Scientist: The target is an LprI family lysozyme inhibitor from Pseudomonadota: MGAILPVQPSHAAGFDCKYAKTQVEHLICAQPELSRLDDQVKVLYDKIQGETAGRDGETGEWRDPMAKEQTHWRETVRDRCQDAACLKSAYVARIAAMKKNWADALDPEDR

The starting nanobody, numbered sequentially, is: QVQLVESGGGLVQAGGSLRLSCAASGFTSSNAEIGWYRQAPGKEREFVAAIWVSRDSTYYADSVKGRFTISRDNAKNTVYLQMNSLKPEDTAVYYCAVREFLNTYGGEYYDYWGQGTQVTVSS

Backbone model:
Amino acid sequence: MGAILPVQPSHAAGFDCKYAKTQVEHLICAQPELSRLDDQVKVLYDKIQGETAGRDGETGEWRDPMAKEQTHWRETVRDRCQDAACLKSAYVARIAAMKKNWADALDPEDR
Amino acid sequence: QVQLVESGGGLVQAGGSLRLSCAASGFTSSNAEIGWYRQAPGKEREFVAAIWVSRDSTYYADSVKGRFTISRDNAKNTVYLQMNSLKPEDTAVYYCAVREFLNTYGGEYYDYWGQGTQVTVSS
Repeated sequence: MGAILPVQPSHAAGFDCKYAKTQVEHLICAQPELSRLDDQVKVLYDKIQGETAGRDGETGEWRDPMAKEQTHWRETVRDRCQDAACLKSAYVARIAAMKKNWADALDPEDR
Repeated sequence: QVQLVESGGGLVQAGGSLRLSCAASGFTSSNAEIGWYRQAPGKEREFVAAIWVSRDSTYYADSVKGRFTISRDNAKNTVYLQMNSLKPEDTAVYYCAVREFLNTYGGEYYDYWGQGTQVTVSS
């Protein structure tokens, strides 16, 4: 009886998979390789945001260029994928681009 | 539940010092900014200083640079605002606030505010 429902290993995407809503998000959560790639993006995102987000000293205006860039990539690249192969390519390219374009915000071991 | 408990306000002579404390707890993410804002009577709330929890990056309003220092005690989950060389213009209610970023990395966040503590600088 207890073997009817498969017990899958915990797949730790960088977002909480119980809130996955789209087919893309379900694919990311269902495939360990995509979940690992998403975790890598999460690690890079948090480090880059922590170094680049902030407030203007004169106006107090919040600036968060990493959040803007990530939203743009998600909407125009990741979420336009229709299968896992597309997603893998998109993530590999995204990770490389983040390391190249934001190298100044990353420690050497993260580049 | 995020909880913010402010203390340390009071009355001080111009040129004096005060240290404000904010006990800030209940975040589920280390990706958060803790800061101080102030509001003088008849004015809009304005940014004073902030610290990024995960990297200890600090930011200051131009009007307080060199006089105020924000710091964090990891062991107590407490953020401090050391205010030196106080001026009558620093008189305001000071609010602790937390911006906690969601694990969606789309820049989504919730802001949480303390109740405020009065700082009065007499000339």

All structures and outcomes here are a model's predictions, unverified by experiment.

Does N31H/R99W damage binding?

Colleague: It does; predicted binding suffers. The binder's Asn31 originally hydrogen-bonds to the target's Asp46 and Gln49, while its Arg99 sits near a like charge, target Arg55. The variant has no reliable placement, and neither edit can be blamed alone.

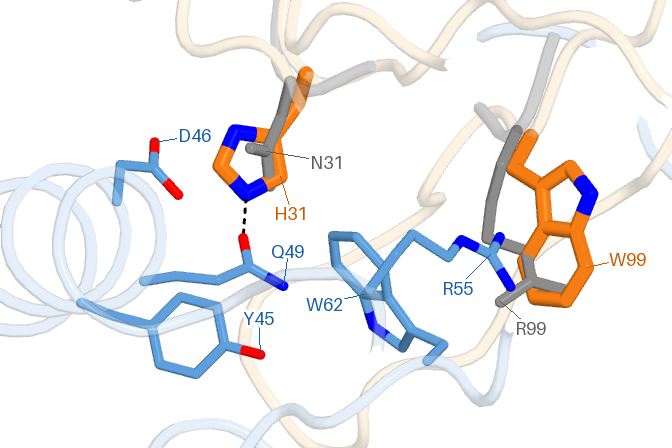
N31H/R99W near target Asp46, Gln49 and Arg55, with old side chains gray, new ones orange and target residues blue. Here and below, any dashes link polar atoms that lie close in one sampled model; the description keeps to bonds found in a majority of the models.

Scientist: What would you expect from R99Q/Y105V?

Colleague: Weaker binding, likely. Glutamine removes the charge at binder position 99, but valine replaces a CDR3 tyrosine that hydrogen-bonds to target Asp38 and lies against Gly14, Lys42, Tyr45 and Gln70. Losing that ring may outweigh any charge relief, though the pose is uncertain.

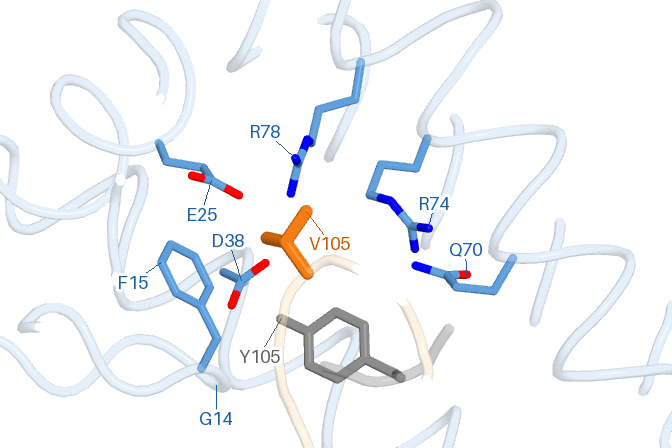
Y105V, overlaid on the earlier pose, near target Gly14, Asp38 and Gln70.

Scientist: Summarise the binding consequence of N103G.

Colleague: Reduced binding is predicted. The binder's Asn103 touches and hydrogen-bonds to target Lys42. Glycine has no side chain to do that and may loosen CDR3, but the model cannot place this variant confidently.

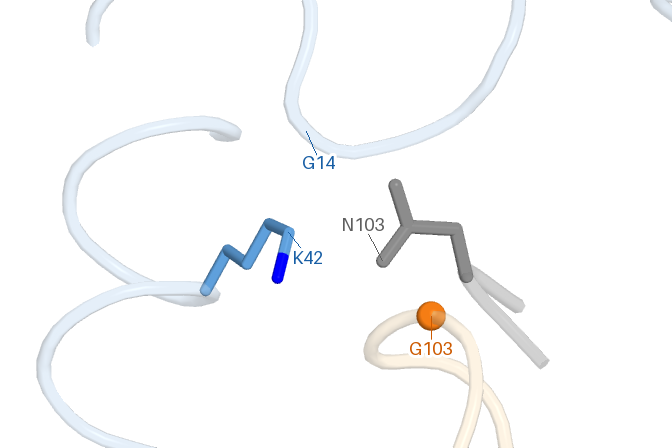
N103G beside target Gly14 and Lys42.

Scientist: Briefly: T28N/G106Y and binding?

Colleague: The pair improves it in the model and becomes the running best. Binder Gly106 offers only a backbone hydrogen bond to target Thr71, whereas tyrosine rests against Phe15 and Arg74 and hydrogen-bonds to Glu25 and Arg78. Nearby, binder Thr104 and Tyr105 gain contacts too. Position 28 makes no lasting contact either way, so the new ring is the likelier contributor, though it isn't tested alone.

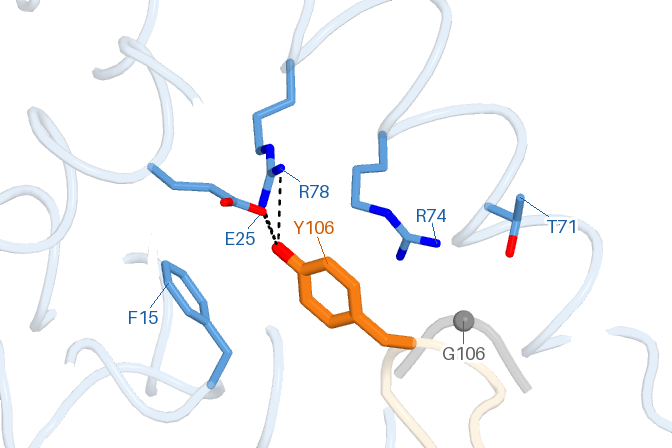
G106Y among target Phe15, Glu25, Thr71, Arg74 and Arg78.

Scientist: Quick question: does adding F101M make it bind better?

Colleague: Yes, predicted binding goes up, making this the running best. Both side chains lie against target Trp62, and flexible methionine may let CDR3 settle differently. Binder Thr104, Tyr105 and Tyr106 gain hydrogen bonds to target Tyr45, Asp38 and Arg74, respectively. Others disappear, including the one to Glu25, so contacts only partly explain the gain.

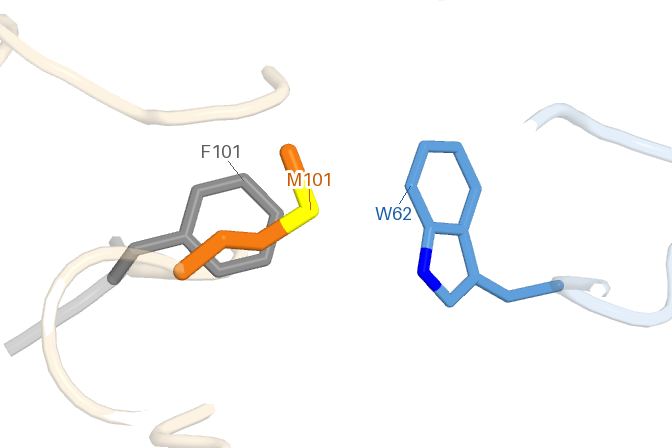
F101M beside target Trp62.

Scientist: If you tried S57K, what would you anticipate?

Colleague: Essentially no change in predicted binding. Binder Ser57, in CDR2, has no consistent partner, while lysine reaches the backbone of target Gly50. However, binder Tyr109 loses its hold on target Trp62 and Asp64, perhaps cancelling the benefit. Serine stays.

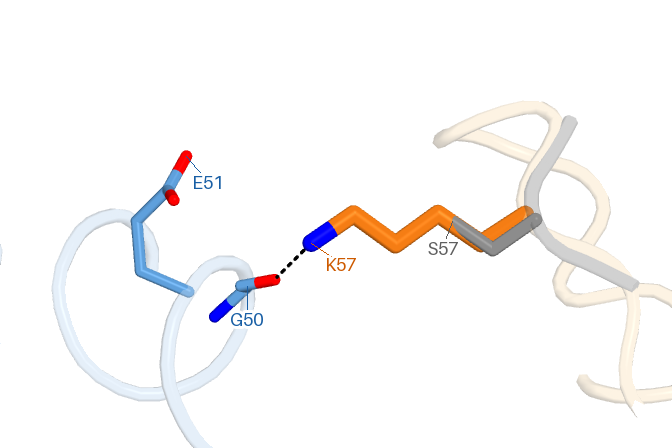
S57K near target Gly50 and Glu51.

Scientist: Assess whether Y105V alone damages binding.

Colleague: It does; modelled binding suffers badly. In the running best, binder Tyr105 nestles among target Gly14, Asp38, Val41, Lys42, Tyr45 and Gln70, hydrogen-bonding to Asp38's side chain and backbone. Valine is short and lacks a hydroxyl, and no dependable pose emerges. This single edit points to the tyrosine as an anchor.

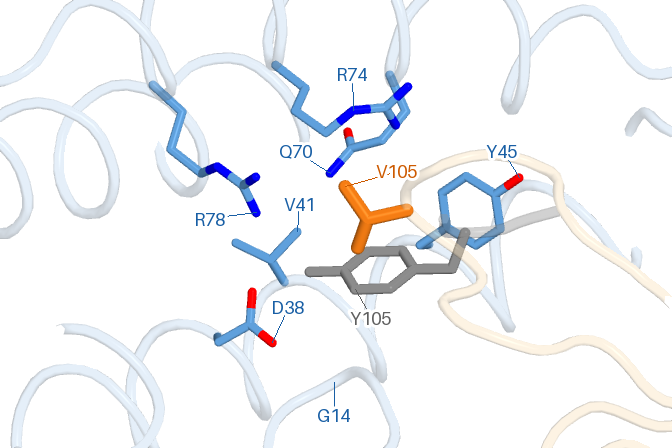
Y105V near target Asp38, Val41, Tyr45 and Gln70.

Scientist: What should we expect with Y105K/G107T?

Colleague: Much weaker binding, probably, with no settled pose. Lysine has length but cannot reproduce binder Tyr105's flat ring. Binder Gly107 only grazes target Thr71 and Arg74, and threonine might crowd or stiffen that turn. Their effects can't be separated.

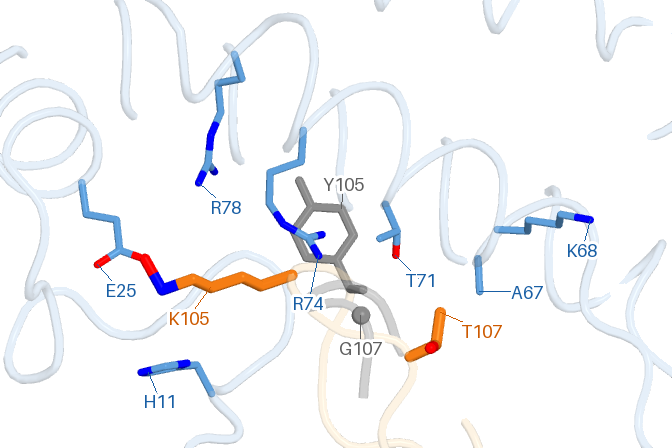
Y105K/G107T near target Thr71, Arg74 and Arg78.

Scientist: Sum up what R99E/Y105E does to binding.

Colleague: It is sharply reduced in the prediction. Glutamate at binder position 99 could in principle attract target Arg55, but at 105 it removes the ring and may bring negative charge toward target Asp38. Without a trustworthy pose, that remains inference.

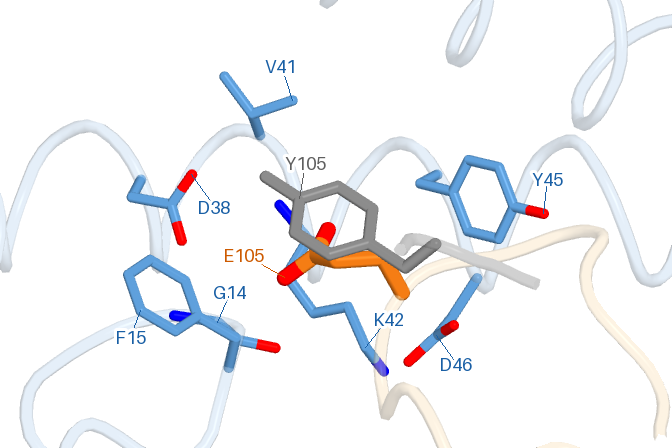
Y105E, overlaid on the earlier pose, near target Asp38, Lys42 and Tyr45.

Scientist: In brief, E33D/T104P and binding?

Colleague: They impair it severely in the model. At binder position 33, in CDR1, the shorter aspartate keeps the salt bridge to target Arg55 but loses the packing against it and Trp62. Proline at 104 gives up threonine's hydrogen bonds to target Tyr45 and Gln49, merely brushing Tyr45. Binder Tyr106 and Tyr109 also lose contacts, suggesting a wider disturbance of CDR3.

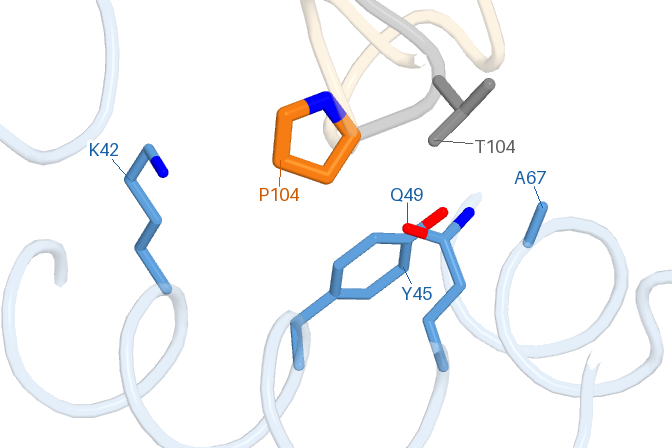
T104P beside target Tyr45 and Gln49.

Scientist: Does R55S/T104W make the nanobody bind better?

Colleague: No, it is predicted to bind far worse. The binder's own Arg55, in CDR2, lies against target Gly50 and hydrogen-bonds to Asp46's backbone, a reach serine probably lacks. Tryptophan replaces the small hydroxyl-bearing residue facing target Tyr45 and Gln49 and may not fit. The model finds no convincing arrangement.

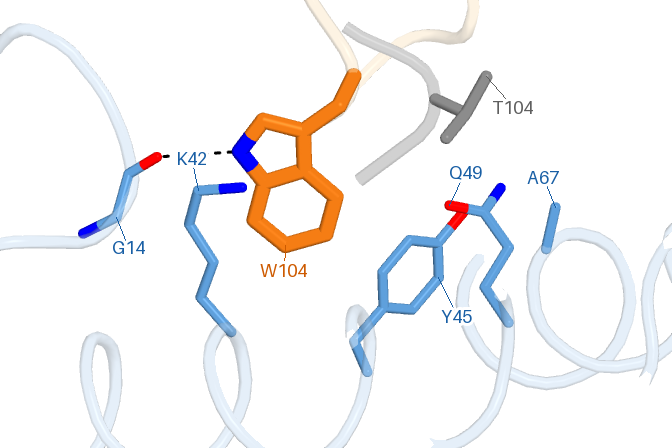
T104W near target Tyr45, Gln49 and Ala67.

Scientist: What would you anticipate for R55N/Y106F?

Colleague: A steep predicted decline, with the pose unresolved. Asparagine shortens and neutralises binder Arg55. Phenylalanine keeps the ring that meets target Phe15, and Tyr106's hydrogen bond to target Arg74 uses its backbone anyway. That puts some suspicion on the arginine's loss, without clearing the missing hydroxyl.

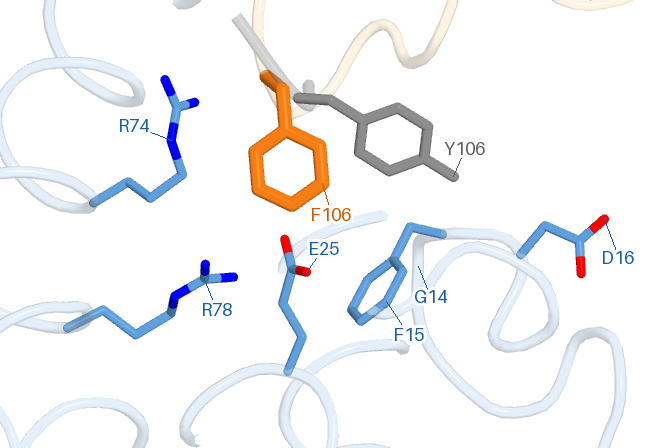
Y106F near target Gly14, Phe15 and Arg74.

Scientist: Assess whether W52F harms binding.

Colleague: It does; computed binding falls greatly. Binder Trp52, in CDR2, spans target Gln49, Gly50, Ala53 and Trp62. Phenylalanine keeps only Ala53 and Trp62. The larger double ring seems necessary to cover the helix surface that Gly50 leaves exposed.

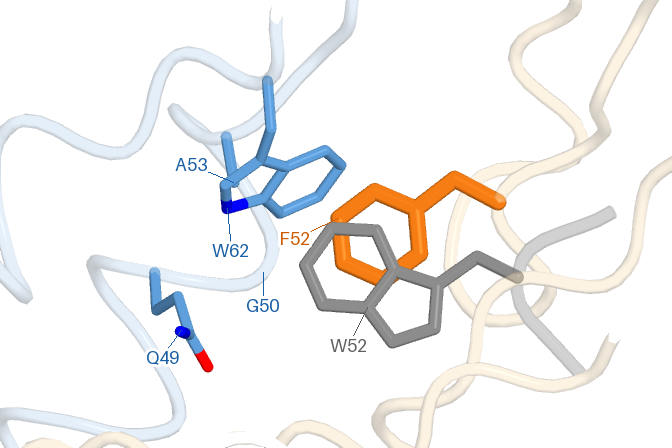
W52F among target Gln49, Gly50, Ala53 and Trp62.

Scientist: What would you expect if R99L/T104S were applied?

Colleague: Stronger binding, probably, and this becomes the running best. Leucine at binder position 99 removes the like charge near target Arg55 and adds nonpolar contact with Trp62. Serine at 104 keeps the hydrogen bonds to target Tyr45 and Gln49 and adds one from its backbone to Tyr45. Either or both could be responsible.

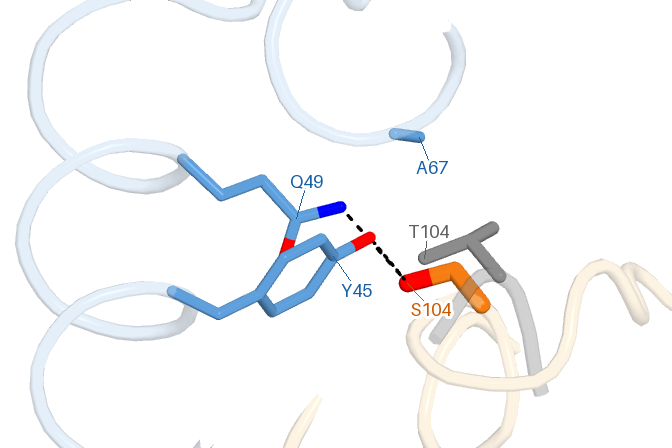
T104S beside target Tyr45 and Gln49.

Scientist: Summarise the consequence of R55E/Y59F.

Colleague: Greatly reduced binding is expected. Binder Arg55 now forms a salt bridge with target Glu51, which glutamate could turn into repulsion. Binder Tyr59 leans on target Gly54 and Arg55, as phenylalanine plausibly could. The charge reversal looks more suspect, but the variant's placement is unreliable.

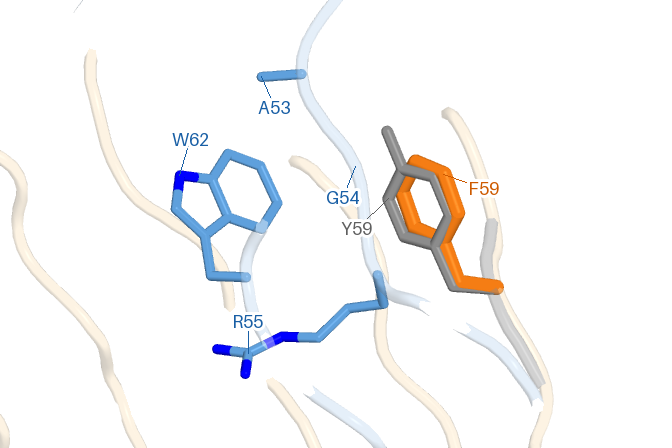
Y59F, overlaid on the earlier pose, near target Gly54 and Arg55.

Scientist: Briefly: Y105W/Y110K and binding?

Colleague: The model says they impair it heavily. Tryptophan at binder position 105 touches target Ala13, Gln70 and Arg74 but abandons Asp38, Val41, Lys42 and Tyr45, so a bigger ring apparently cannot substitute. Position 110 has no stable target contact either way. Elsewhere, binder Asn31 loses its bond to target Gln49, and binder Asp62 approaches the like-charged target Glu58.

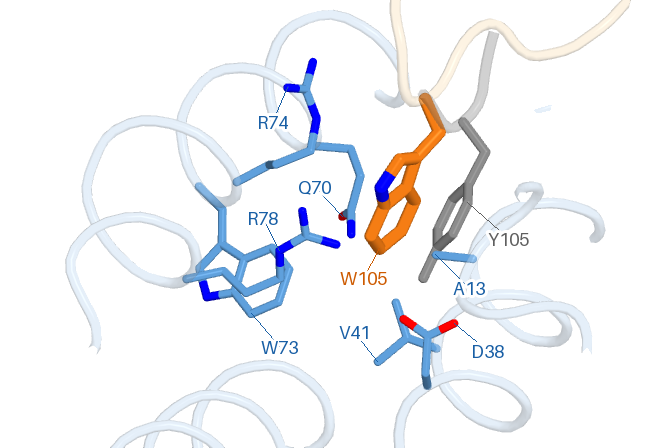
Y105W near target Ala13, Asp38, Gln70 and Arg74.

Scientist: Which design is best overall?

Colleague: The one carrying T28N/R99L/F101M/T104S/G106Y, with a confidently modelled interface and far better predicted binding than the start: QVQLVESGGGLVQAGGSLRLSCAASGFNSSNAEIGWYRQAPGKEREFVAAIWVSRDSTYYADSVKGRFTISRDNAKNTVYLQMNSLKPEDTAVYYCAVLEMLNSYYGEYYDYWGQGTQVTVSS

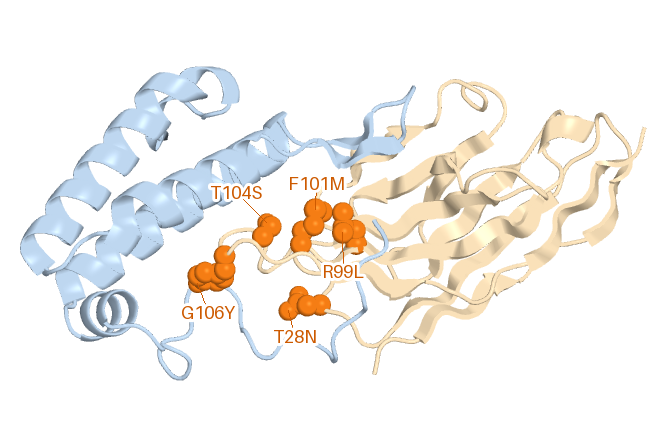
The final complex, with the target pale blue, the binder pale orange and the changed side chains as orange spheres.

Scientist: So what does this target want from a binder?

Colleague: The predictions favor binder Tyr105 reaching target Asp38 and Trp52 covering the surface around target Gly50, the positions where single replacements cost most. Around target Trp62 they favor flexible or aliphatic nonpolar side chains, the binder's Met101 and Leu99, alongside its Tyr109. A small hydroxyl at binder position 104 suits target Tyr45 and Gln49, and tyrosine at 106 suits Gly14 and Phe15.

They also favor keeping binder Asn103 and the charge pairs: binder Glu33 with target Arg55, and binder Arg55 with target Glu51. Target Arg55 is further held by the framework's Tyr37 and Phe47. Avoid replacing Tyr105 or shrinking Trp52 and, more tentatively because those edits come in pairs, replacing binder Arg55 or putting proline or a bulky ring at 104.